The target is a DUF3562 domain-containing protein from Nocardiaceae.

Target sequence: MTTTNESEHLAAVQDRLTAALPGVSRHDIEQTVAAEYARFEGRSVRDFVPLFVERNAREALRSVAPH

Starting antibody Fv, numbered sequentially along each chain: VH: QVQLVQSGAEVKKPGSSVKVSCKASGGIFSLITFSWVRQAPGQGLEWMGWIVAINDKTNYAQKFQGRVIITADESSNTAYMELNSLKSEDTAVYYCAKMYPFLSDDGTPGLDAALDIWGQGTMVTVSS VL: DIVLTQTPLSLPVSLGDQASISCRSSQSLLDSDGNSHPHWYLQKPGQSPKLLIYKTSNRASGVPDRFSGSGSGTDFTLKISRVEAEDLGVYFCSQADLGVRLTFGAGTKLELK

Structure prediction before any mutation:
Amino acid sequence: MTTTNESEHLAAVQDRLTAALPGVSRHDIEQTVAAEYARFEGRSVRDFVPLFVERNAREALRSVAPH
Amino acid sequence: QVQLVQSGAEVKKPGSSVKVSCKASGGIFSLITFSWVRQAPGQGLEWMGWIVAINDKTNYAQKFQGRVIITADESSNTAYMELNSLKSEDTAVYYCAKMYPFLSDDGTPGLDAALDIWGQGTMVTVSS
Amino acid sequence: DIVLTQTPLSLPVSLGDQASISCRSSQSLLDSDGNSHPHWYLQKPGQSPKLLIYKTSNRASGVPDRFSGSGSGTDFTLKISRVEAEDLGVYFCSQADLGVRLTFGAGTKLELK
């Protein structure tokens, strides 16, 4: 439908990751989400994009979470 | 480990509607894609549609387009499938299942999926 | 839609037999990487289907190693090296393609002679 709707879902992803990973900076979360989101640039089927972004970002940030 | 528990059996008259629920536990609800599959007595599996919980995007099998409505409610951790204008051939067990979408092996998003967790099924009988 | 044709539709066996079930697709199931993506489910009598094999050859969690899957393109096979009583039921192959629309084969009933 619109890129605005996708942006709202990605903002919710960032908020959930911030809450779930308190030892990870918001900046690192935003950069990781942006990198994962960029992987879907140009794709026509976008129904799963926020799901993949959150799933992939959770995995990527788990390995860098401070002790 | 996600678990899916469905509402109980229903007996319906032709022309009415049914709404089956599927309650999820043990996972992150927004990361679940709910797929609905039915099985008429003695028959195979028939995919009806899915909903992506994170963004409410849906896809319906052409056979059911216009008769099926699939929804997800994060506040209750429950997905629903509503089938309208019931006919006797709609008599079946209705399953919800968790759909796991795969990325392709080269890291680009492939579009493939499997149904890795299934609910117990809900028998819907349509008779006059 | 892609049609999946399973053979045989009924497979009578004795316990301990090797069993082989075929799934043939009407179109190639290769993705952009050249990999095929059929999935297999087992529905035991009176139960929900359960995922058995995903992406041609990967066993789902808890699936014994007597189950194996193989194939490429349009021709896929599920094998059971030694059938046990708990393996009886109906086996379905499936695929998801083009907008993640699912289709299933008609099923193969594995049953005792």

Every structure and outcome here comes from comparing computer predictions of the interface, and none is measured.

Problem: What is the expected effect of heavy P101->N, F102->L and L103->R on our baseline, the starting design?

Solution: Binding is likely much impaired. In the baseline's CDR-H3 loop, heavy P101 and L103 cover the target's F40, F48 and F52, while heavy F102 only grazes F52. The mutant cannot be placed reliably. Polar side chains may suit this aromatic patch poorly, but no single edit can be blamed.

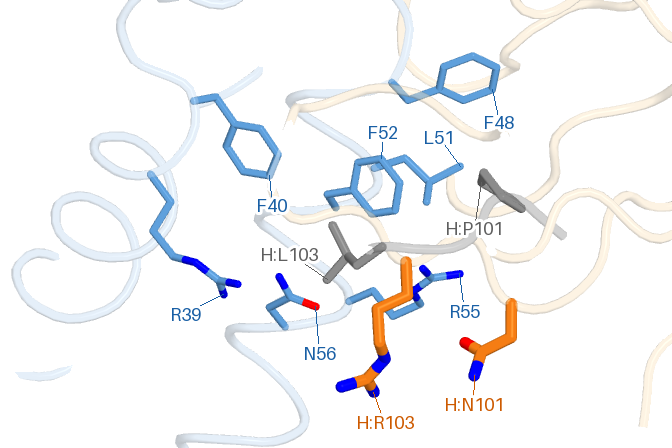
Heavy P101->N and L103->R overlaid on the baseline pose near target F40, F48 and F52, with old side chains gray, new ones orange and target residues blue. Throughout, dashed lines are the polar contacts of just the one model drawn; the discussion ignores those that don't recur across predictions.

Problem: Does heavy L111->I help, hurt or make no difference?

Solution: It is predicted to help, and this mutant becomes the baseline. The CDR-H3 leucine rests on target V45, and isoleucine keeps that contact while reaching F52. Branching closer to the backbone probably fits this hydrophobic surface better.

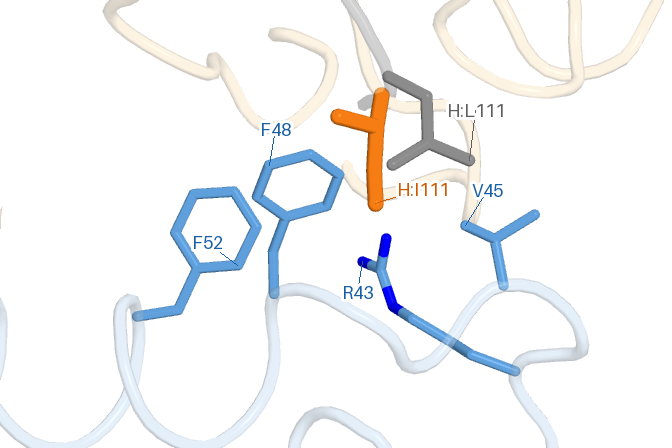
Heavy L111->I beside target V45, F48 and F52.

Problem: Is combining heavy N55->D, F102->H and I111->Y predicted to be an improvement?

Solution: No, it is a large step backward, with no dependable pose. Heavy N55 in CDR-H2 normally touches target H9 and hydrogen-bonds to the backbone of D47, whose charge could repel an aspartate. Tyrosine may also crowd target V45 and F52, while histidine replaces a marginal contact.

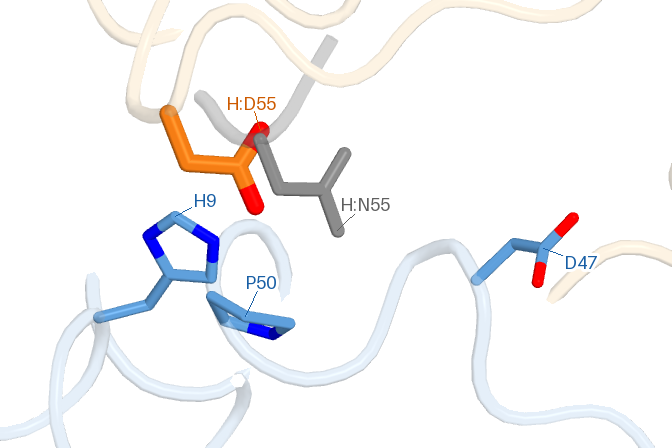
Heavy N55->D beside target H9, D47 and P50.

Problem: What's the verdict on heavy Y100->S with T108->Q?

Solution: Unfavourable, with much weaker predicted binding. Heavy Y100 in CDR-H3 lies against target R55, whereas serine finds no lasting partner. Heavy position 108 brushes target R43 either way, so losing the ring against arginine looks the likelier cause.

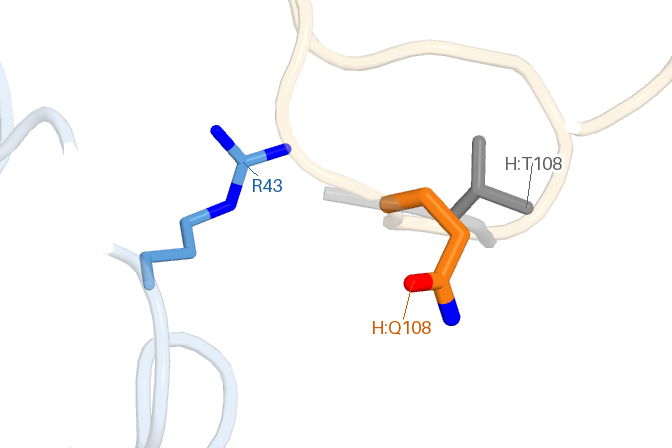
Heavy T108->Q beside target R43.

Problem: Does the mutant with heavy K57->N and P101->F bind less well than the baseline?

Solution: Yes, it is predicted to bind less well. Heavy position 57 in CDR-H2 still meets target D47. Phenylalanine keeps proline's contacts with target F48 and F52 but loses the backbone hydrogen bond to R55. The pose shifts, perhaps to fit the ring, taking heavy T33 and M99 off target F48 and heavy Y100 off target R55.

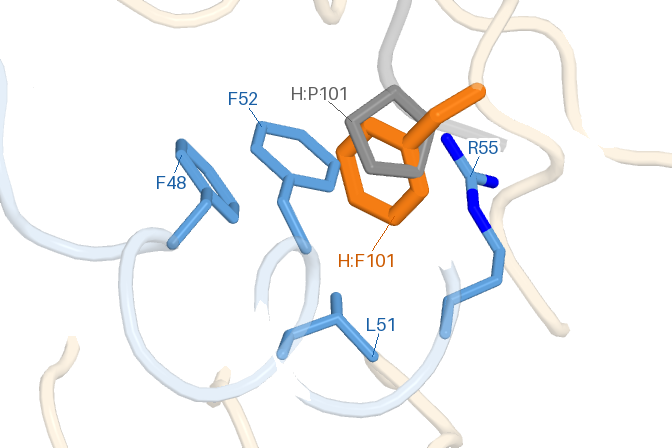
Heavy P101->F among target F48, L51, F52 and R55.

Problem: How is heavy P101->V expected to compare with the baseline?

Solution: Binding is likely impaired. Valine preserves the packing against target F48 and F52 and the backbone bond to R55. However, heavy T33 leaves target F48 and heavy P109 stops resting on target R43, suggesting that proline's rigid ring helps position this version of the loop.

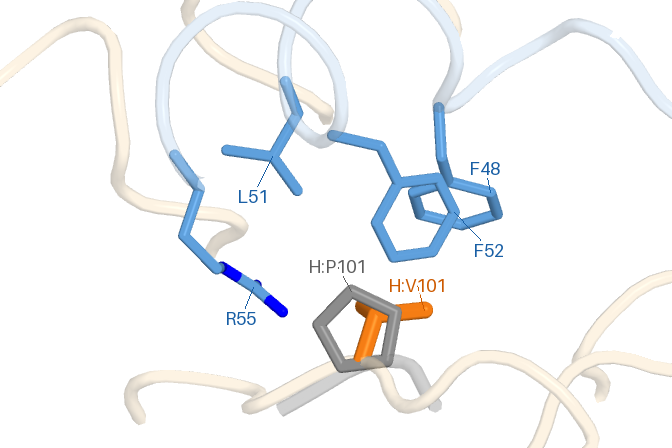
Heavy P101->V among target F48, L51, F52 and R55.

Problem: How would you rate heavy T33->W with T108->Y: helpful, harmful or neutral?

Solution: Very harmful, the prediction says. Heavy T33 in CDR-H1 sits against target F48, and heavy T108 skims target R43. The mutant has no trustworthy pose, so crowding by the large rings is only a guess.

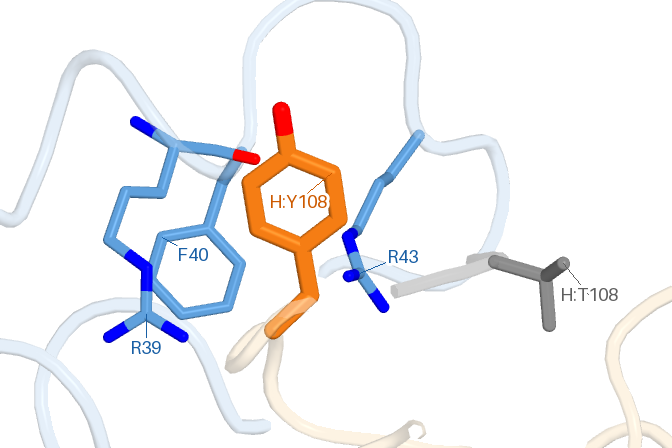
Heavy T108->Y overlaid on the baseline pose near target R39, F40 and R43.

Problem: Should we expect heavy P101->H to improve on the baseline?

Solution: No, predicted binding falls sharply. Proline's seat on target F48 and F52 gives way to an uncertain pose. Histidine is larger and more polar, and it frees the backbone, any of which could disturb the fit.

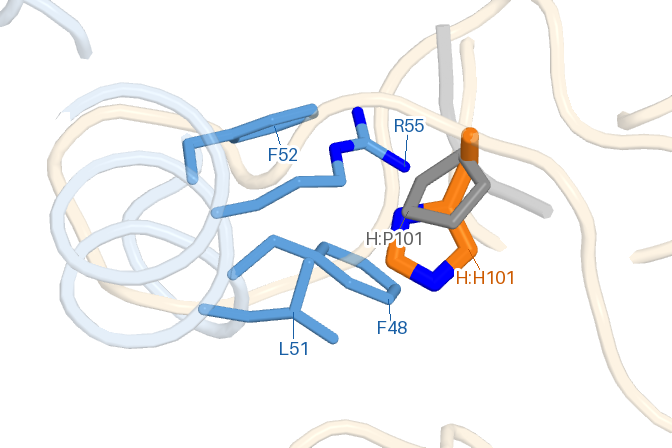
Heavy P101->H overlaid on the baseline pose near target F48, F52 and R55.

Problem: What's the call on light V100->L?

Solution: Unfavourable, as modelled binding weakens. Both side chains reach target F48 from CDR-L3, but the backbone hydrogen bond from heavy P109 to target R43 disappears. The longer leucine may nudge the neighbouring heavy loop.

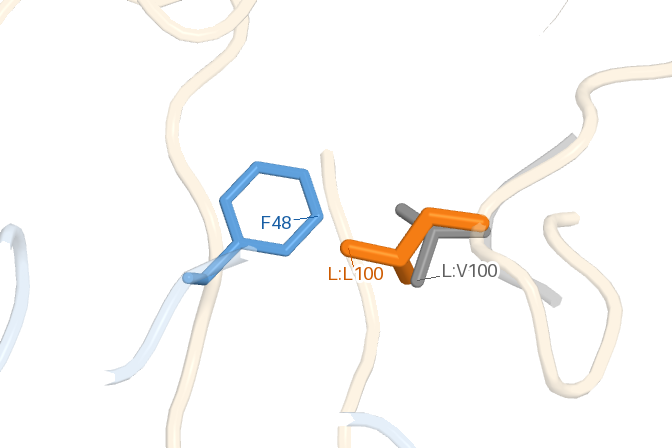
Light V100->L beside target F48.

Problem: Do heavy P101->I and L103->F together weaken binding?

Solution: Yes, according to the prediction. Isoleucine retains proline's contacts, and phenylalanine adds target R43 to leucine's F40 and F52. Yet heavy T33 and M99 both lose target F48, so extra bulk in one place seems to cost packing in another.

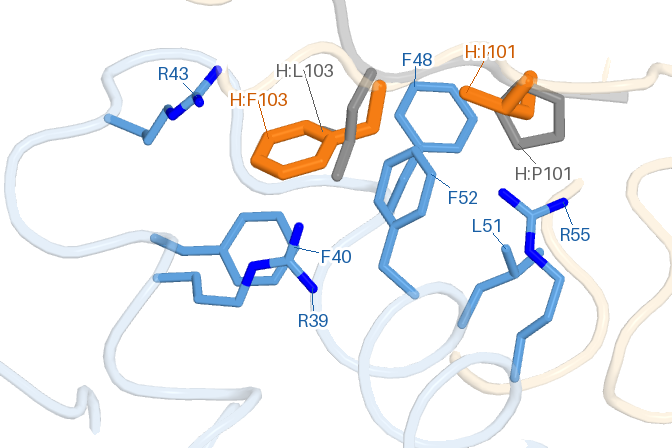
Heavy P101->I and L103->F among target F40, R43, F48 and F52.

Problem: What outcome do you expect from heavy S30->P and L103->R with light L98->F?

Solution: Binding is likely far poorer, and no convincing pose emerges. Heavy S30 only grazes target R16 and E54, as light L98 does target V45, while heavy L103 lies on target F40 and F52. Arginine there might be repelled by target R39 and R43, though that edit is not tested alone.

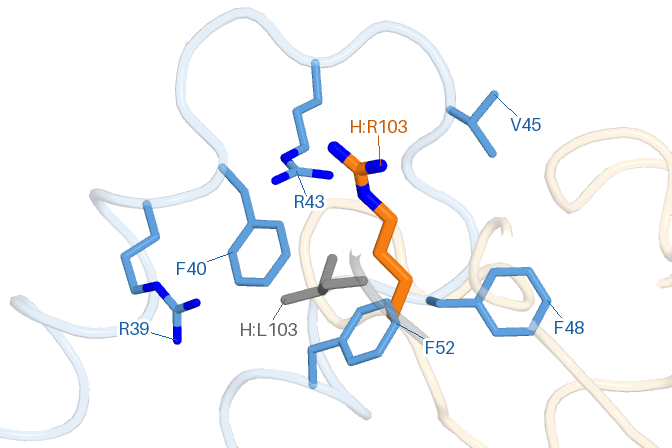
Heavy L103->R overlaid on the baseline pose near target R39, F40, R43 and F52.

Problem: Is heavy Y100->Q a help, a hindrance or neither?

Solution: A major hindrance to predicted binding. Glutamine gives up tyrosine's contact with target R55. Heavy P101 also leaves target F48, and heavy P109 leaves target R43, although heavy D106 gains a backbone hydrogen bond to that arginine. The cost may lie in this wider loop rearrangement.

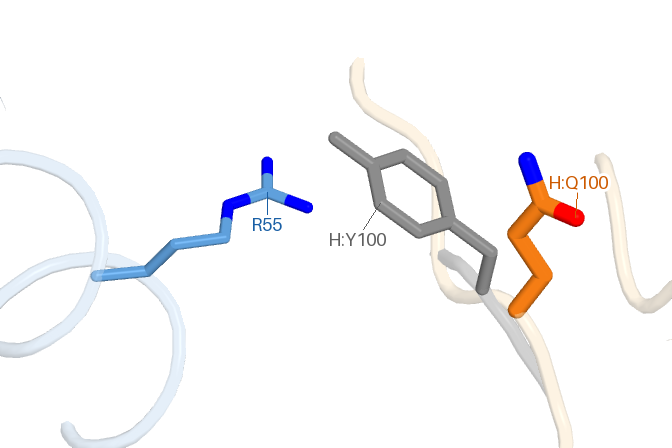
Heavy Y100->Q beside target R55.

Problem: Is heavy L103->E predicted to beat the baseline?

Solution: Yes, it is an improvement and becomes the new baseline. Like leucine, glutamate lies against target F40 and F52, and it adds a hydrogen bond to N56. Its charge plausibly suits nearby target R39 and R43 too. These gains apparently outweigh heavy P109 losing its hold on target R43.

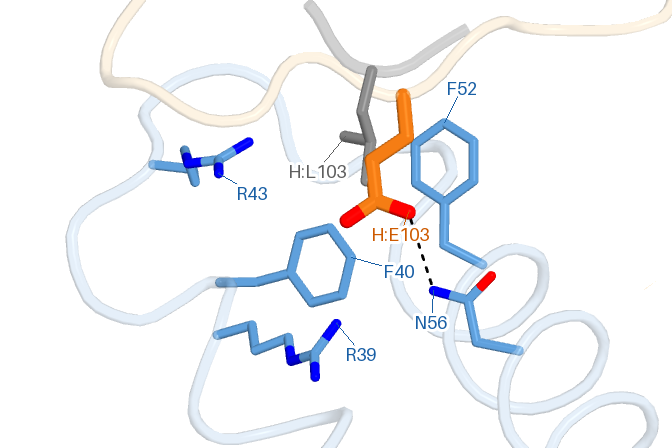
Heavy L103->E among target R39, F40, R43, F52 and N56.

Problem: What's the verdict on heavy P101->V with F102->W?

Solution: Favourable. Predicted binding improves, and both edits carry forward. Valine keeps target F48, F52 and the backbone bond to R55 but drops L51, while tryptophan brushes R55 as well as F52. Heavy E103 trades its bond to target N56 for a salt bridge with R43, and heavy T33 leaves target F48. Since valine alone hurts an earlier baseline, the difference may come from tryptophan, the glutamate now present, or their combination.

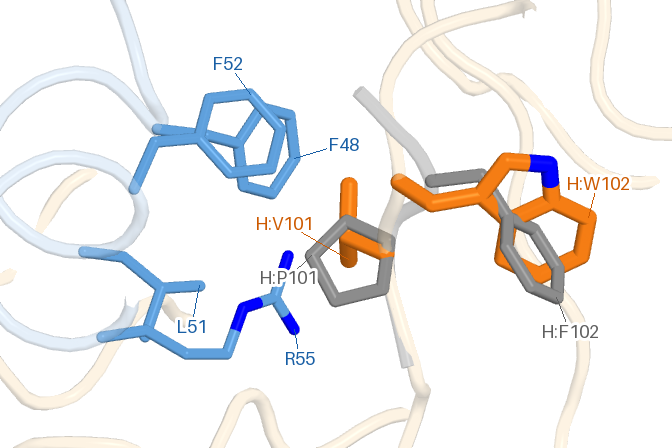
Heavy P101->V and F102->W among target F48, L51, F52 and R55.

Problem: Does the mutant with heavy S30->H, L31->R and Y100->I bind less well than the baseline?

Solution: No, it is predicted to bind better and becomes the baseline. In CDR-H1, histidine turns serine's glancing contact with target R16 and E54 into packing and hydrogen bonds. Arginine gives up leucine's contacts with target L51 and E54 to lie against the like-charged R58, and isoleucine loses tyrosine's contact with target R55.

Elsewhere, heavy E103 switches from target R43 back to N56, heavy P109 regains target R43, and heavy I111 loses a contact with target F48. Histidine is the most plausible source of the gain, but these edits are not separated.

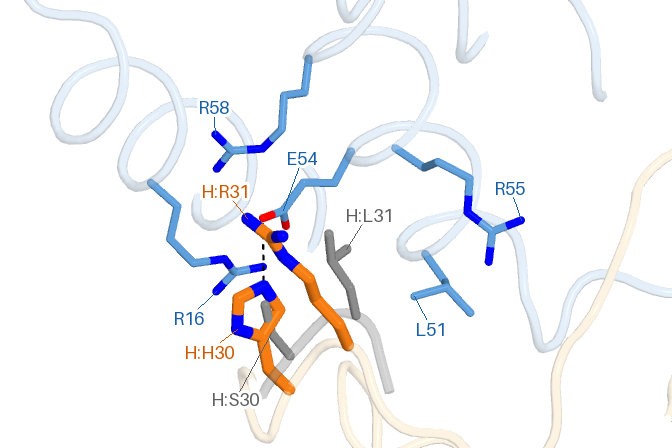
Heavy S30->H and L31->R near target R16, E54 and R58.

Problem: What is the expected result of heavy V52->G?

Solution: Binding is likely impaired. This CDR-H2 valine presses against target F48. Glycine has no side chain and keeps no stable contact, probably leaving a gap beside the ring.

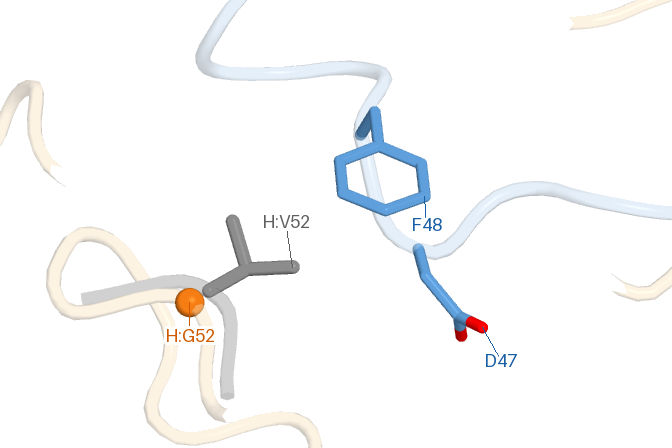
Heavy V52->G beside target D47 and F48.

The best design overall carries heavy S30->H, L31->R, Y100->I, P101->V, F102->W, L103->E and L111->I. It is predicted to bind far better than the start, with a confidently modelled interface.

Final sequences: VH: QVQLVQSGAEVKKPGSSVKVSCKASGGIFHRITFSWVRQAPGQGLEWMGWIVAINDKTNYAQKFQGRVIITADESSNTAYMELNSLKSEDTAVYYCAKMIVWESDDGTPGIDAALDIWGQGTMVTVSS VL: DIVLTQTPLSLPVSLGDQASISCRSSQSLLDSDGNSHPHWYLQKPGQSPKLLIYKTSNRASGVPDRFSGSGSGTDFTLKISRVEAEDLGVYFCSQADLGVRLTFGAGTKLELK

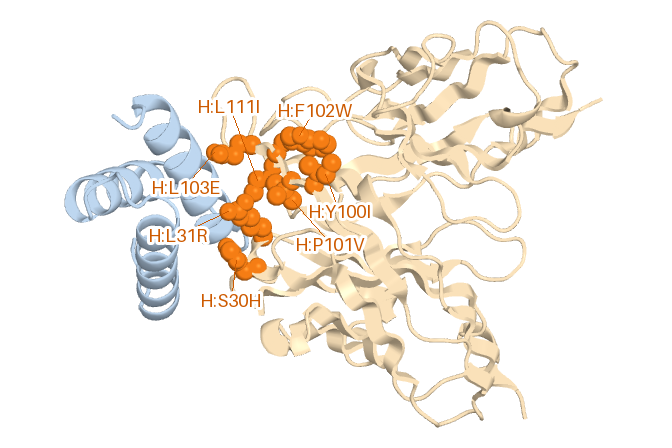
The whole final complex, with the target pale blue, the binder pale orange and side chains that differ from the start as orange spheres.

The predictions favour a binder that covers the target's hydrophobic patch closely. Heavy W50, V52, M99 and V101 join light V100 around target F48, while heavy I111 spans target V45 and F52. Heavy position 101 does best with something compact and nonpolar: proline, or valine alongside heavy W102 and E103.

Around that patch, they favour polar side chains that both pack and hydrogen-bond. Heavy E103 lies on target F40 and F52, bonds to N56 and, in the final design, forms a salt bridge with R39. Heavy N55 holds the backbone of target D47, and heavy H30 engages target R16 and E54.

They disfavour histidine at heavy 101, glycine at heavy 52, glutamine at heavy 100 and leucine at light 100. On the weaker evidence of combined edits, they also argue against serine at heavy 100, arginine at heavy 103, aspartate at heavy 55 and large aromatic rings at heavy 33, 101 or 111.